# Tuning an antibody Fv against a putative quinol monooxygenase

The target was a putative quinol monooxygenase from Sphingomonadaceae: MPVTVIAEFHAAPGKLDELTATLKAVLPDTRAYDGCLGLDSWLDPARDTIILTEQWVSHDHYDRYLAWRSETGVLAAAAGLLEGGAAGFVPRKCVAAGV

Here is the starting Fv, with each chain numbered sequentially: VH: EVQLQESGPSLVKPSQTLSLTCSVTGDSITNLDWSWIRKFPGNKLEYMGYISYRGSAHYHPSLKSRISITRDTSKNQHYLQLSSVTTEDTATYYCANKVGVYWGEGTLVTVSA VL: DIVLTQSPATLSVTPGDSVSLSCRASQSVSNSLHWYQQKSHESPRLLIKYVSYLQSGIPSRFSGSGSGTDFTLSINSVETEDFGMYFCQQRSEDLATFGGGTKLEIK

Predicted structure:
């Protein structure tokens, strides 16, 4: 069964434009990664936060994707643009709430 | 925008080694896994193998003794070598990412004396 | 190797017809069954991934179904741009394989 991942990127003060440009540059690779079924991006302007709504074939596919991003240095580079560094990236693996 | 382009000779003699280059622009080749696929006369596709983002190559068992897939990350290119070719290796060769979202235009290679 | 058998080999239709193309696997590929289109003089194009999920930019007249060993690509109301080759692919193992293809042609 597919899974939904909600990922938040909380931009550091003054870094929203640079964060947005960085995500535009890297998300094509996310969409082409094995197991990604699709994603949409959203801005919460009151919090300078980019939110991704992602569909993945499984949690294992998403875990492999994150491991790849960590190994290739992209997560560390993005952390420099985030409020609180790495803490500004908040991935949430979801299940259907049935409502 | 990710783009792939195959290049190499269009004519290769039997028993020689076929060597092709896939040039990638718009992304680093260390970001995805990259495959070689060929289409024979008669419209049959064969998956030849891939090179992982870490550089580990994986080959179809029927080609394992003759195939090499390598890369040069500084040039953002990956390569196919197929040794000891015969006329049965005449095909259009494509590079693609492993999950098939990005494809090159393809290059026809004819093996003929 | 996992063998994918596509049928029919050729399907002749008039634009506006609805059609179904079959792909059968020699062993279970779970949900790792994908469909590609290849028009004359073009590269393959991914249509459907993981049985039923349309790739971005693919018209909704394409749909996929099936599980395990039996899979179907359906085209609702074929358009003239749809003629060409259709291939299924499995990626349930480290090395992918393709089916033999179905040619969709104008009657």
């Amino acid at each position: 069964m597919p899974v939904t991942v909600i990922a938040e990127f909380h931009a550091a003060p003054g870094k929203l434009d640079e964060l947005t440009a960085t995500l535009k540059a890297v998300l094509p690779d996310t969409r082409a990664y094995d197991g990604c079924l699709g994603l949409d991006s959203w801005l919460d302007p009151a919090r300078d936060t980019i939110i991704l709504t992602e569909q993945w074939v499984s949690h294992d596919h998403y875990d492999r994707y994150l491991a790849w991003r960590s190994e290739t240095g992209v997560l560390a580079a993005a952390a420099g643009l985030l409020e609180g560094g790495a803490a500004g990236f908040v991935p949430r693996k979801c299940v259907a709430a049935g409502v | 925008e990710v783009q792939l382009q195959e290049s190499g000779p269009s004519l290769v003699k039997p028993s020689q080694t076929l060597s092709l280059t896939c040039s990638v622009t718009g992304d680093s080749i260390t970001n995805l896994d990259w495959s070689w696929i060929r289409k024979f006369p008669g419209n049959k596709l064969e998956y030849m193998g891939y090179i992982s983002y870490r550089g580990s190559a994986h080959y179809h068992p029927s080609l394992k003794s003759r195939i090499s897939i390598t890369r040069d990350t500084s040039k953002n290119q990956h390569y196919l070598q197929l040794s000891s070719v015969t006329t049965e290796d005449t095909a259009t060769y494509y590079c693609a990412n492993k999950v098939g979202v990005y494809w090159g235009e393809g290059t026809l290679v004819t093996v003929s004396a | 190797d996992i063998v994918l058998t596509q049928s029919p080999a050729t399907l002749s239709v008039t634009p506006g017809d609805s059609v179904s193309l079959s792909c059968r696997a020699s062993q279970s590929v779970s949900n790792s069954l994908h469909w590609y289109q290849q028009k004359s003089h073009e590269s393959p194009r991914l249509l459907i991934k993981y049985v039923s999920y349309l790739q971005s930019g693919i018209p909704s007249r394409f749909s996929g179904s099936g599980s395990g060993t039996d899979f179907t690509l359906s085209i609702n109301s074929v358009e003239t741009e749809d003629f060409g080759m259709y291939f299924c692919q499995q990626r349930s193992e480290d090395l992918a394989t393709f089916g033999g293809g179905t040619k969709l042609e104008i009657k």

Every structure and binding outcome here was computed, and none has experimental support.

## Round 1: heavy Leu32Thr/Val99Gly

Heavy Leu32Thr/Val99Gly yielded a binder predicted to grip the target less firmly than the starting design, our initial reference. Both original side chains had rested against target Ala32, and heavy Val99 also against target Asp34. The variant had no reliable pose, so neither swap could be singled out.

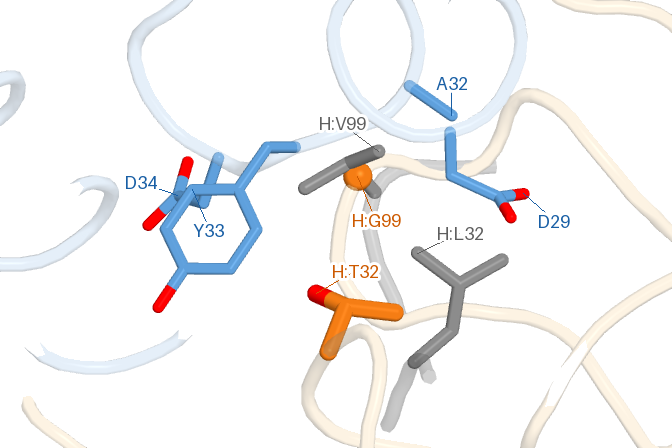
Heavy Leu32Thr/Val99Gly, with old side chains in gray, new ones in orange, and target Asp29, Ala32, Tyr33 and Asp34 in blue. Each close-up shows one of several predicted models, with close polar atoms joined by dashes; the text counts only contacts that most of the models share.

## Round 2: heavy Tyr53Phe/Val99Gly

Heavy Tyr53Phe/Val99Gly was likely a setback for predicted binding. Heavy Tyr53, in CDR-H2, had lain against target Trp68, Glu71 and Thr72, hydrogen bonding to the glutamate. Phenylalanine kept the ring without its hydroxyl, but where this variant sat was uncertain.

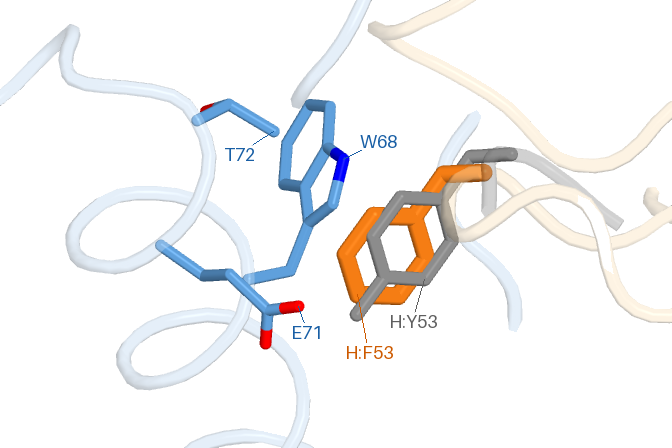
Heavy Tyr53Phe beside target Trp68, Glu71 and Thr72.

## Round 3: heavy Tyr53Phe

The sequence containing heavy Tyr53Phe alone was predicted to bind more loosely. Losing the hydrogen bond to target Glu71 may have mattered in this background, though no dependable pose emerged to confirm it.

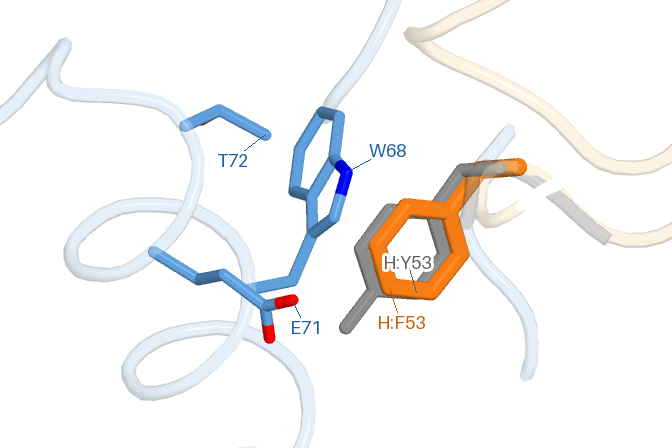
Heavy Tyr53Phe with target Trp68, Glu71 and Thr72.

## Round 4: heavy Leu32Thr/Tyr53Phe/Val99Gly

It seemed from the prediction that the heavy Leu32Thr/Tyr53Phe/Val99Gly variant bound less strongly than the reference. These swaps trimmed contacting side chains in all three heavy loops, and the new contacts could not be established. The starting design remained the reference.

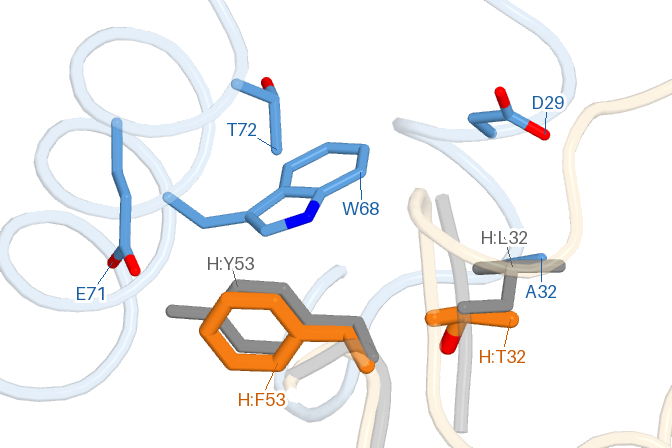
Heavy Leu32Thr/Tyr53Phe laid onto the earlier pose, near target Asp29, Ala32, Trp68 and Glu71.

## Round 5: heavy Ile29Val/Leu32Thr

Against the target, the heavy Ile29Val/Leu32Thr variant was predicted to perform better than the reference. Heavy Ile29 had made no lasting contact, whereas valine leaned on target Asp29 and formed a backbone hydrogen bond to it. At heavy position 32, threonine met target Trp68 where leucine had met target Ala32.

Their CDR-H1 neighbours changed too. Heavy Ser28 gained hydrogen bonds to target Asp29 and the backbone of target Ala25, and heavy Asp27 no longer sat near the like charge of target Asp29. Heavy Asn31 traded its bond to target Asp29 and its packing against target Trp68 for a backbone hydrogen bond to that tryptophan. Together, the smaller side chains may have let the loop reseat itself. Both were carried forward.

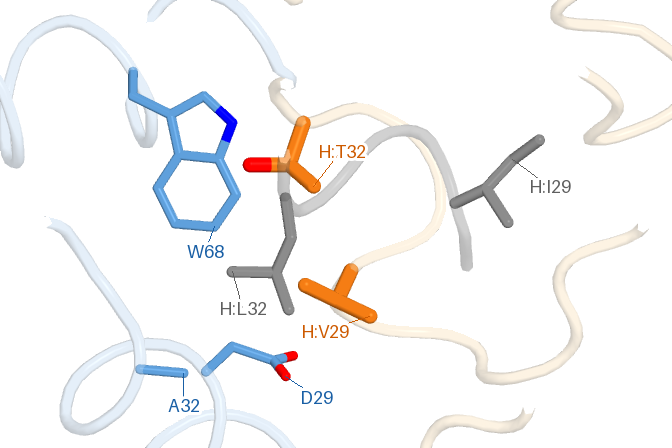
Heavy Ile29Val/Leu32Thr beside target Asp29, Ala32 and Trp68.

## Round 6: heavy Tyr53Phe/Ala57Thr and light Glu93Asp

With heavy Tyr53Phe/Ala57Thr and light Glu93Asp installed, the Fv was expected to prove a superior binder. Heavy Phe53 stayed against target Trp68 and Glu71 but lost the hydrogen bond. The other two positions had no consistent target contact before or after, so the contacts left the gain unexplained. All three swaps entered the reference, including one that had hurt on its own in the starting design.

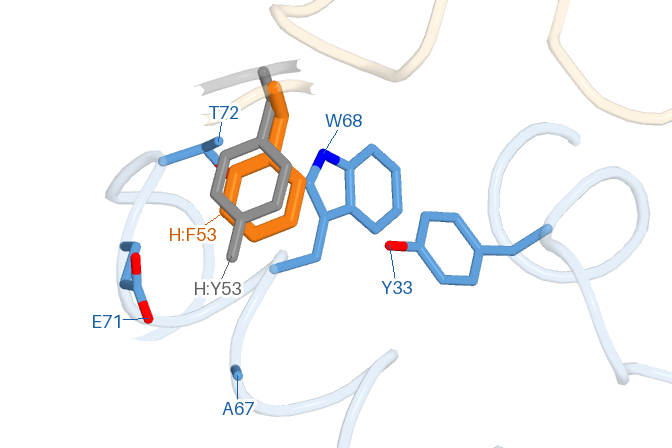
Heavy Tyr53Phe among target Tyr33, Ala67, Trp68, Glu71 and Thr72.

## Round 7: heavy Ser28Lys/Asn97Thr

Heavy Ser28Lys/Asn97Thr produced a binder with a far weaker predicted grip. Heavy Ser28 had touched target Ala25 and hydrogen bonded to target Asp29, while heavy Asn97 had bonded to the backbone of target Ala32. Lysine may have been too long, or threonine too short, to preserve those bonds, but the variant could not be placed reliably.

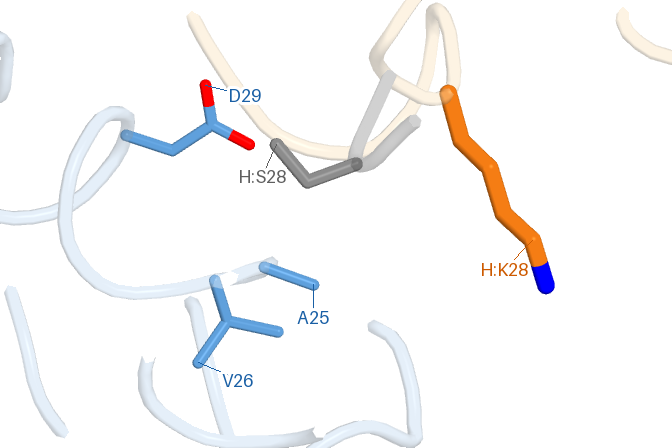
Heavy Ser28Lys laid onto the earlier pose, near target Ala25, Val26 and Asp29.

## Round 8: heavy Arg54Ile and light Tyr53Phe

Heavy Arg54Ile with light Tyr53Phe was, by prediction, a major setback. Heavy Arg54 had formed a salt bridge with target Glu71, and light Tyr53 had rested on target Leu37. Isoleucine could offer no charge, making it the natural suspect, but the swaps came together and gave no trustworthy pose.

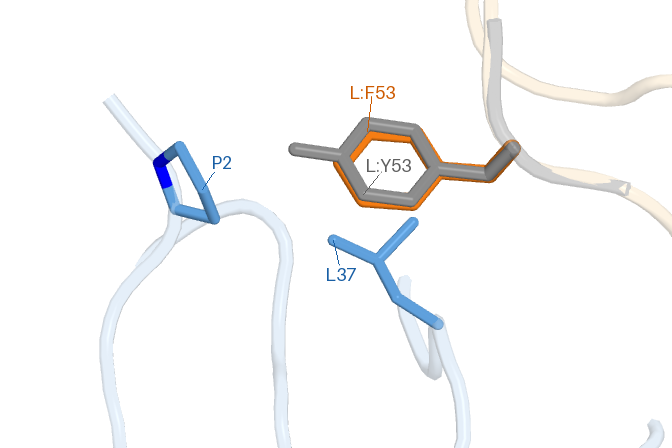
Light Tyr53Phe laid onto the earlier pose, near target Pro2 and Leu37.

## Round 9: heavy Val99Gly

The sequence containing heavy Val99Gly was computed to bind far more tightly. In CDR-H3, valine had pressed against target Asp34, whereas glycine only grazed target Ala32 and Asp34. The gains came elsewhere. Heavy Asp33 picked up a hydrogen bond to target Tyr33 and a salt bridge with target Arg64, and heavy Phe53 reached that arginine too.

Removing the side chain perhaps gave the heavy loops room to settle. Recall that the same swap had appeared in three losing combinations, so its value apparently depended on the surrounding sequence. This variant became the reference.

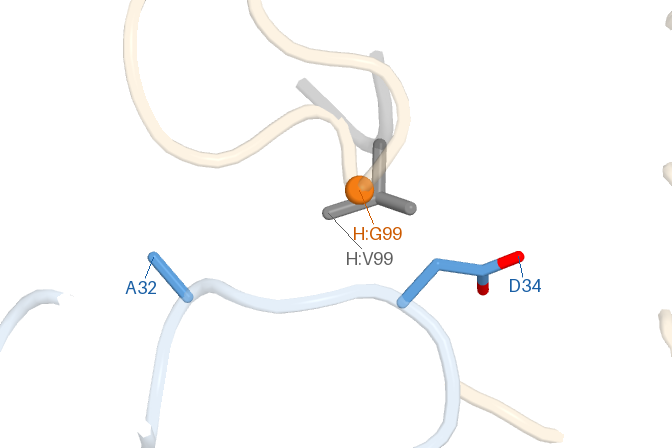
Heavy Val99Gly beside target Ala32 and Asp34.

## Round 10: heavy Asn31Val/Phe53Leu and light Arg91Asn

The variant with heavy Asn31Val/Phe53Leu and light Arg91Asn seemed, as modelled, to bind far less strongly. Heavy Val31 kept the backbone bond to target Trp68 but lost target Thr72, and heavy Leu53 held target Trp68 and Glu71 but lost Arg64 and Ala67. Light Arg91 had formed a salt bridge with target Asp34, which the shorter, neutral asparagine hardly reached.

Heavy Val29 also lost its backbone bond, and heavy Asp33 both its polar contacts. The damage was too widespread to pin on one swap.

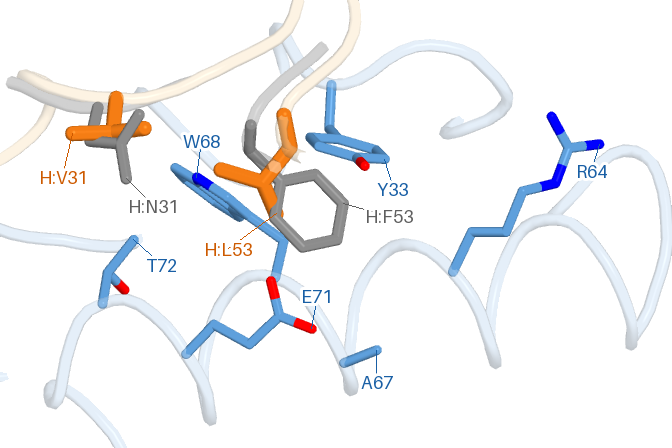
Heavy Asn31Val/Phe53Leu among target Arg64, Ala67, Trp68, Glu71 and Thr72.

## Round 11: heavy Thr32Met/Val101Leu and light Lys49Val

Against the target, heavy Thr32Met/Val101Leu with light Lys49Val was predicted to perform far worse. Heavy Thr32 and Val101 had fitted against target Trp68 and Ala32, respectively. Light Lys49, a framework residue, had touched target Leu37 and hydrogen bonded to the backbones of target Arg31 and Cys36. A valine side chain could not make those bonds, and the larger heavy residues may have crowded the site, though the pose was unresolved.

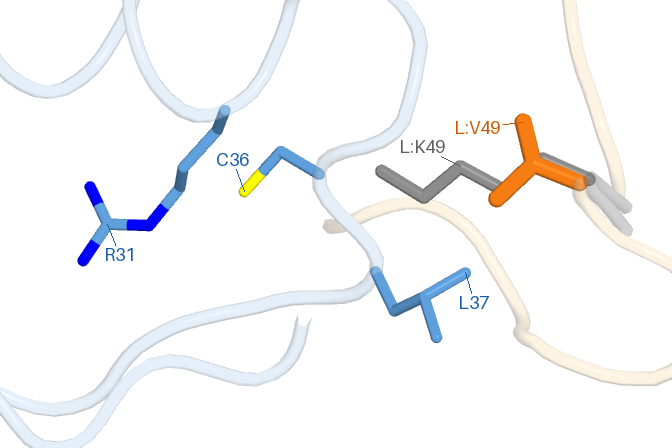
Light Lys49Val laid onto the earlier pose, near target Arg31, Cys36 and Leu37.

## Round 12: heavy Phe53Ile

With heavy Phe53Ile installed, the Fv was expected to be a far inferior binder. Phenylalanine had spanned target Arg64, Ala67, Trp68 and Glu71, but isoleucine reached only the tryptophan. Heavy Asn31 lost target Thr72, and heavy Asp33 lost target Tyr33 and Arg64. A branched side chain apparently could not cover this helical surface as the flat ring had.

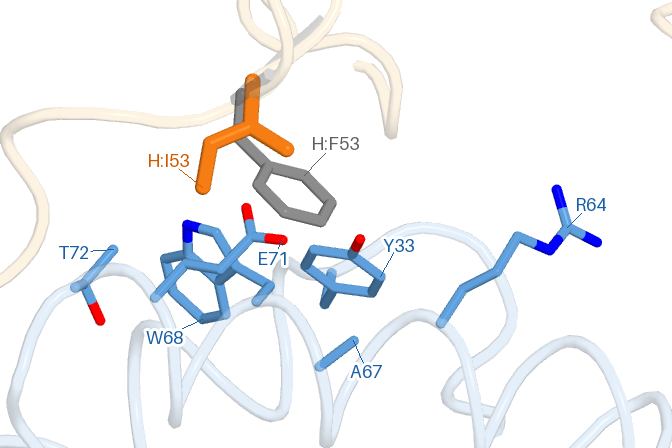
Heavy Phe53Ile among target Tyr33, Arg64, Ala67, Trp68 and Glu71.

## Round 13: heavy Tyr102Lys

Heavy Tyr102Lys gave a binder predicted to hold the target far less firmly. Tyrosine had done two jobs, hydrogen bonding to target Asp29 and covering target Ala32. No convincing pose emerged, but a flexible positive charge was presumably a poor substitute for the ring and hydroxyl, even near an aspartate.

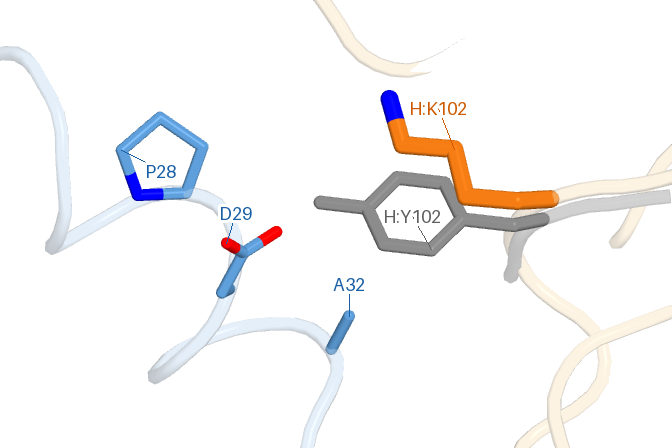
Heavy Tyr102Lys laid onto the earlier pose, near target Pro28, Asp29 and Ala32.

## Round 14: heavy Phe53Trp

Heavy Phe53Trp was likely a step backward in predicted binding. Tryptophan retained target Arg64, Ala67 and Trp68, and exchanged packing against target Glu71 for a hydrogen bond. It cost less than isoleucine had, suggesting that an aromatic ring mattered but the larger one fitted less well.

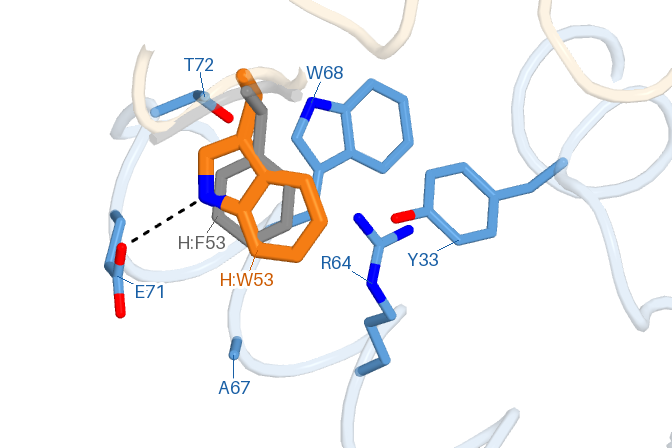
Heavy Phe53Trp among target Arg64, Ala67, Trp68 and Glu71.

## Round 15: heavy Asn97Tyr

The sequence containing heavy Asn97Tyr was predicted to bind far more loosely. Asparagine had hydrogen bonded to the backbone of target Ala32, and the variant lacked a credible pose. Together with the threonine in round 7, this hinted that the site needed an amide of just that reach.

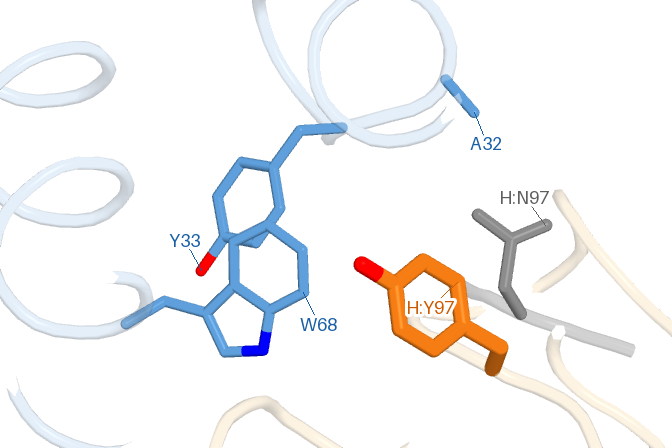
Heavy Asn97Tyr beside target Ala32, Tyr33 and Trp68.

## Heavy Ile29Val/Leu32Thr/Tyr53Phe/Ala57Thr/Val99Gly and light Glu93Asp

The round 9 reference remained the best design, with a confidently modelled interface and far better predicted binding than the start: VH: EVQLQESGPSLVKPSQTLSLTCSVTGDSVTNTDWSWIRKFPGNKLEYMGYISFRGSTHYHPSLKSRISITRDTSKNQHYLQLSSVTTEDTATYYCANKGGVYWGEGTLVTVSA VL: DIVLTQSPATLSVTPGDSVSLSCRASQSVSNSLHWYQQKSHESPRLLIKYVSYLQSGIPSRFSGSGSGTDFTLSINSVETEDFGMYFCQQRSDDLATFGGGTKLEIK

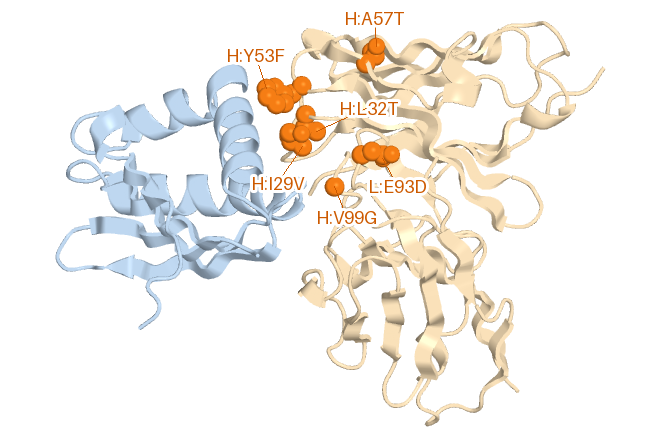
The whole final complex, with the target pale blue, the binder pale orange and the changed side chains as orange spheres.

So what did this target want? On the heavy chain, the predictions favored the compact pair Val29 and Thr32 against target Asp29 and Trp68. They favored heavy Phe53 across the helix from target Arg64 to Glu71, with heavy Asp33 and Arg54 supplying the opposite charges to those two residues. In CDR-H3, they favored the hydrogen bonding of heavy Asn97 and Tyr102 and, in this background, glycine at heavy position 99.

On the light chain, the preferred model used Lys49 to bond to the target backbone, and Tyr50 and Arg91 to hold target Asp34, although none was tested alone. The predictions argued against aliphatic or oversized residues at heavy position 53, bulk at heavy 97, lysine at heavy 102, and combinations that removed salt bridges.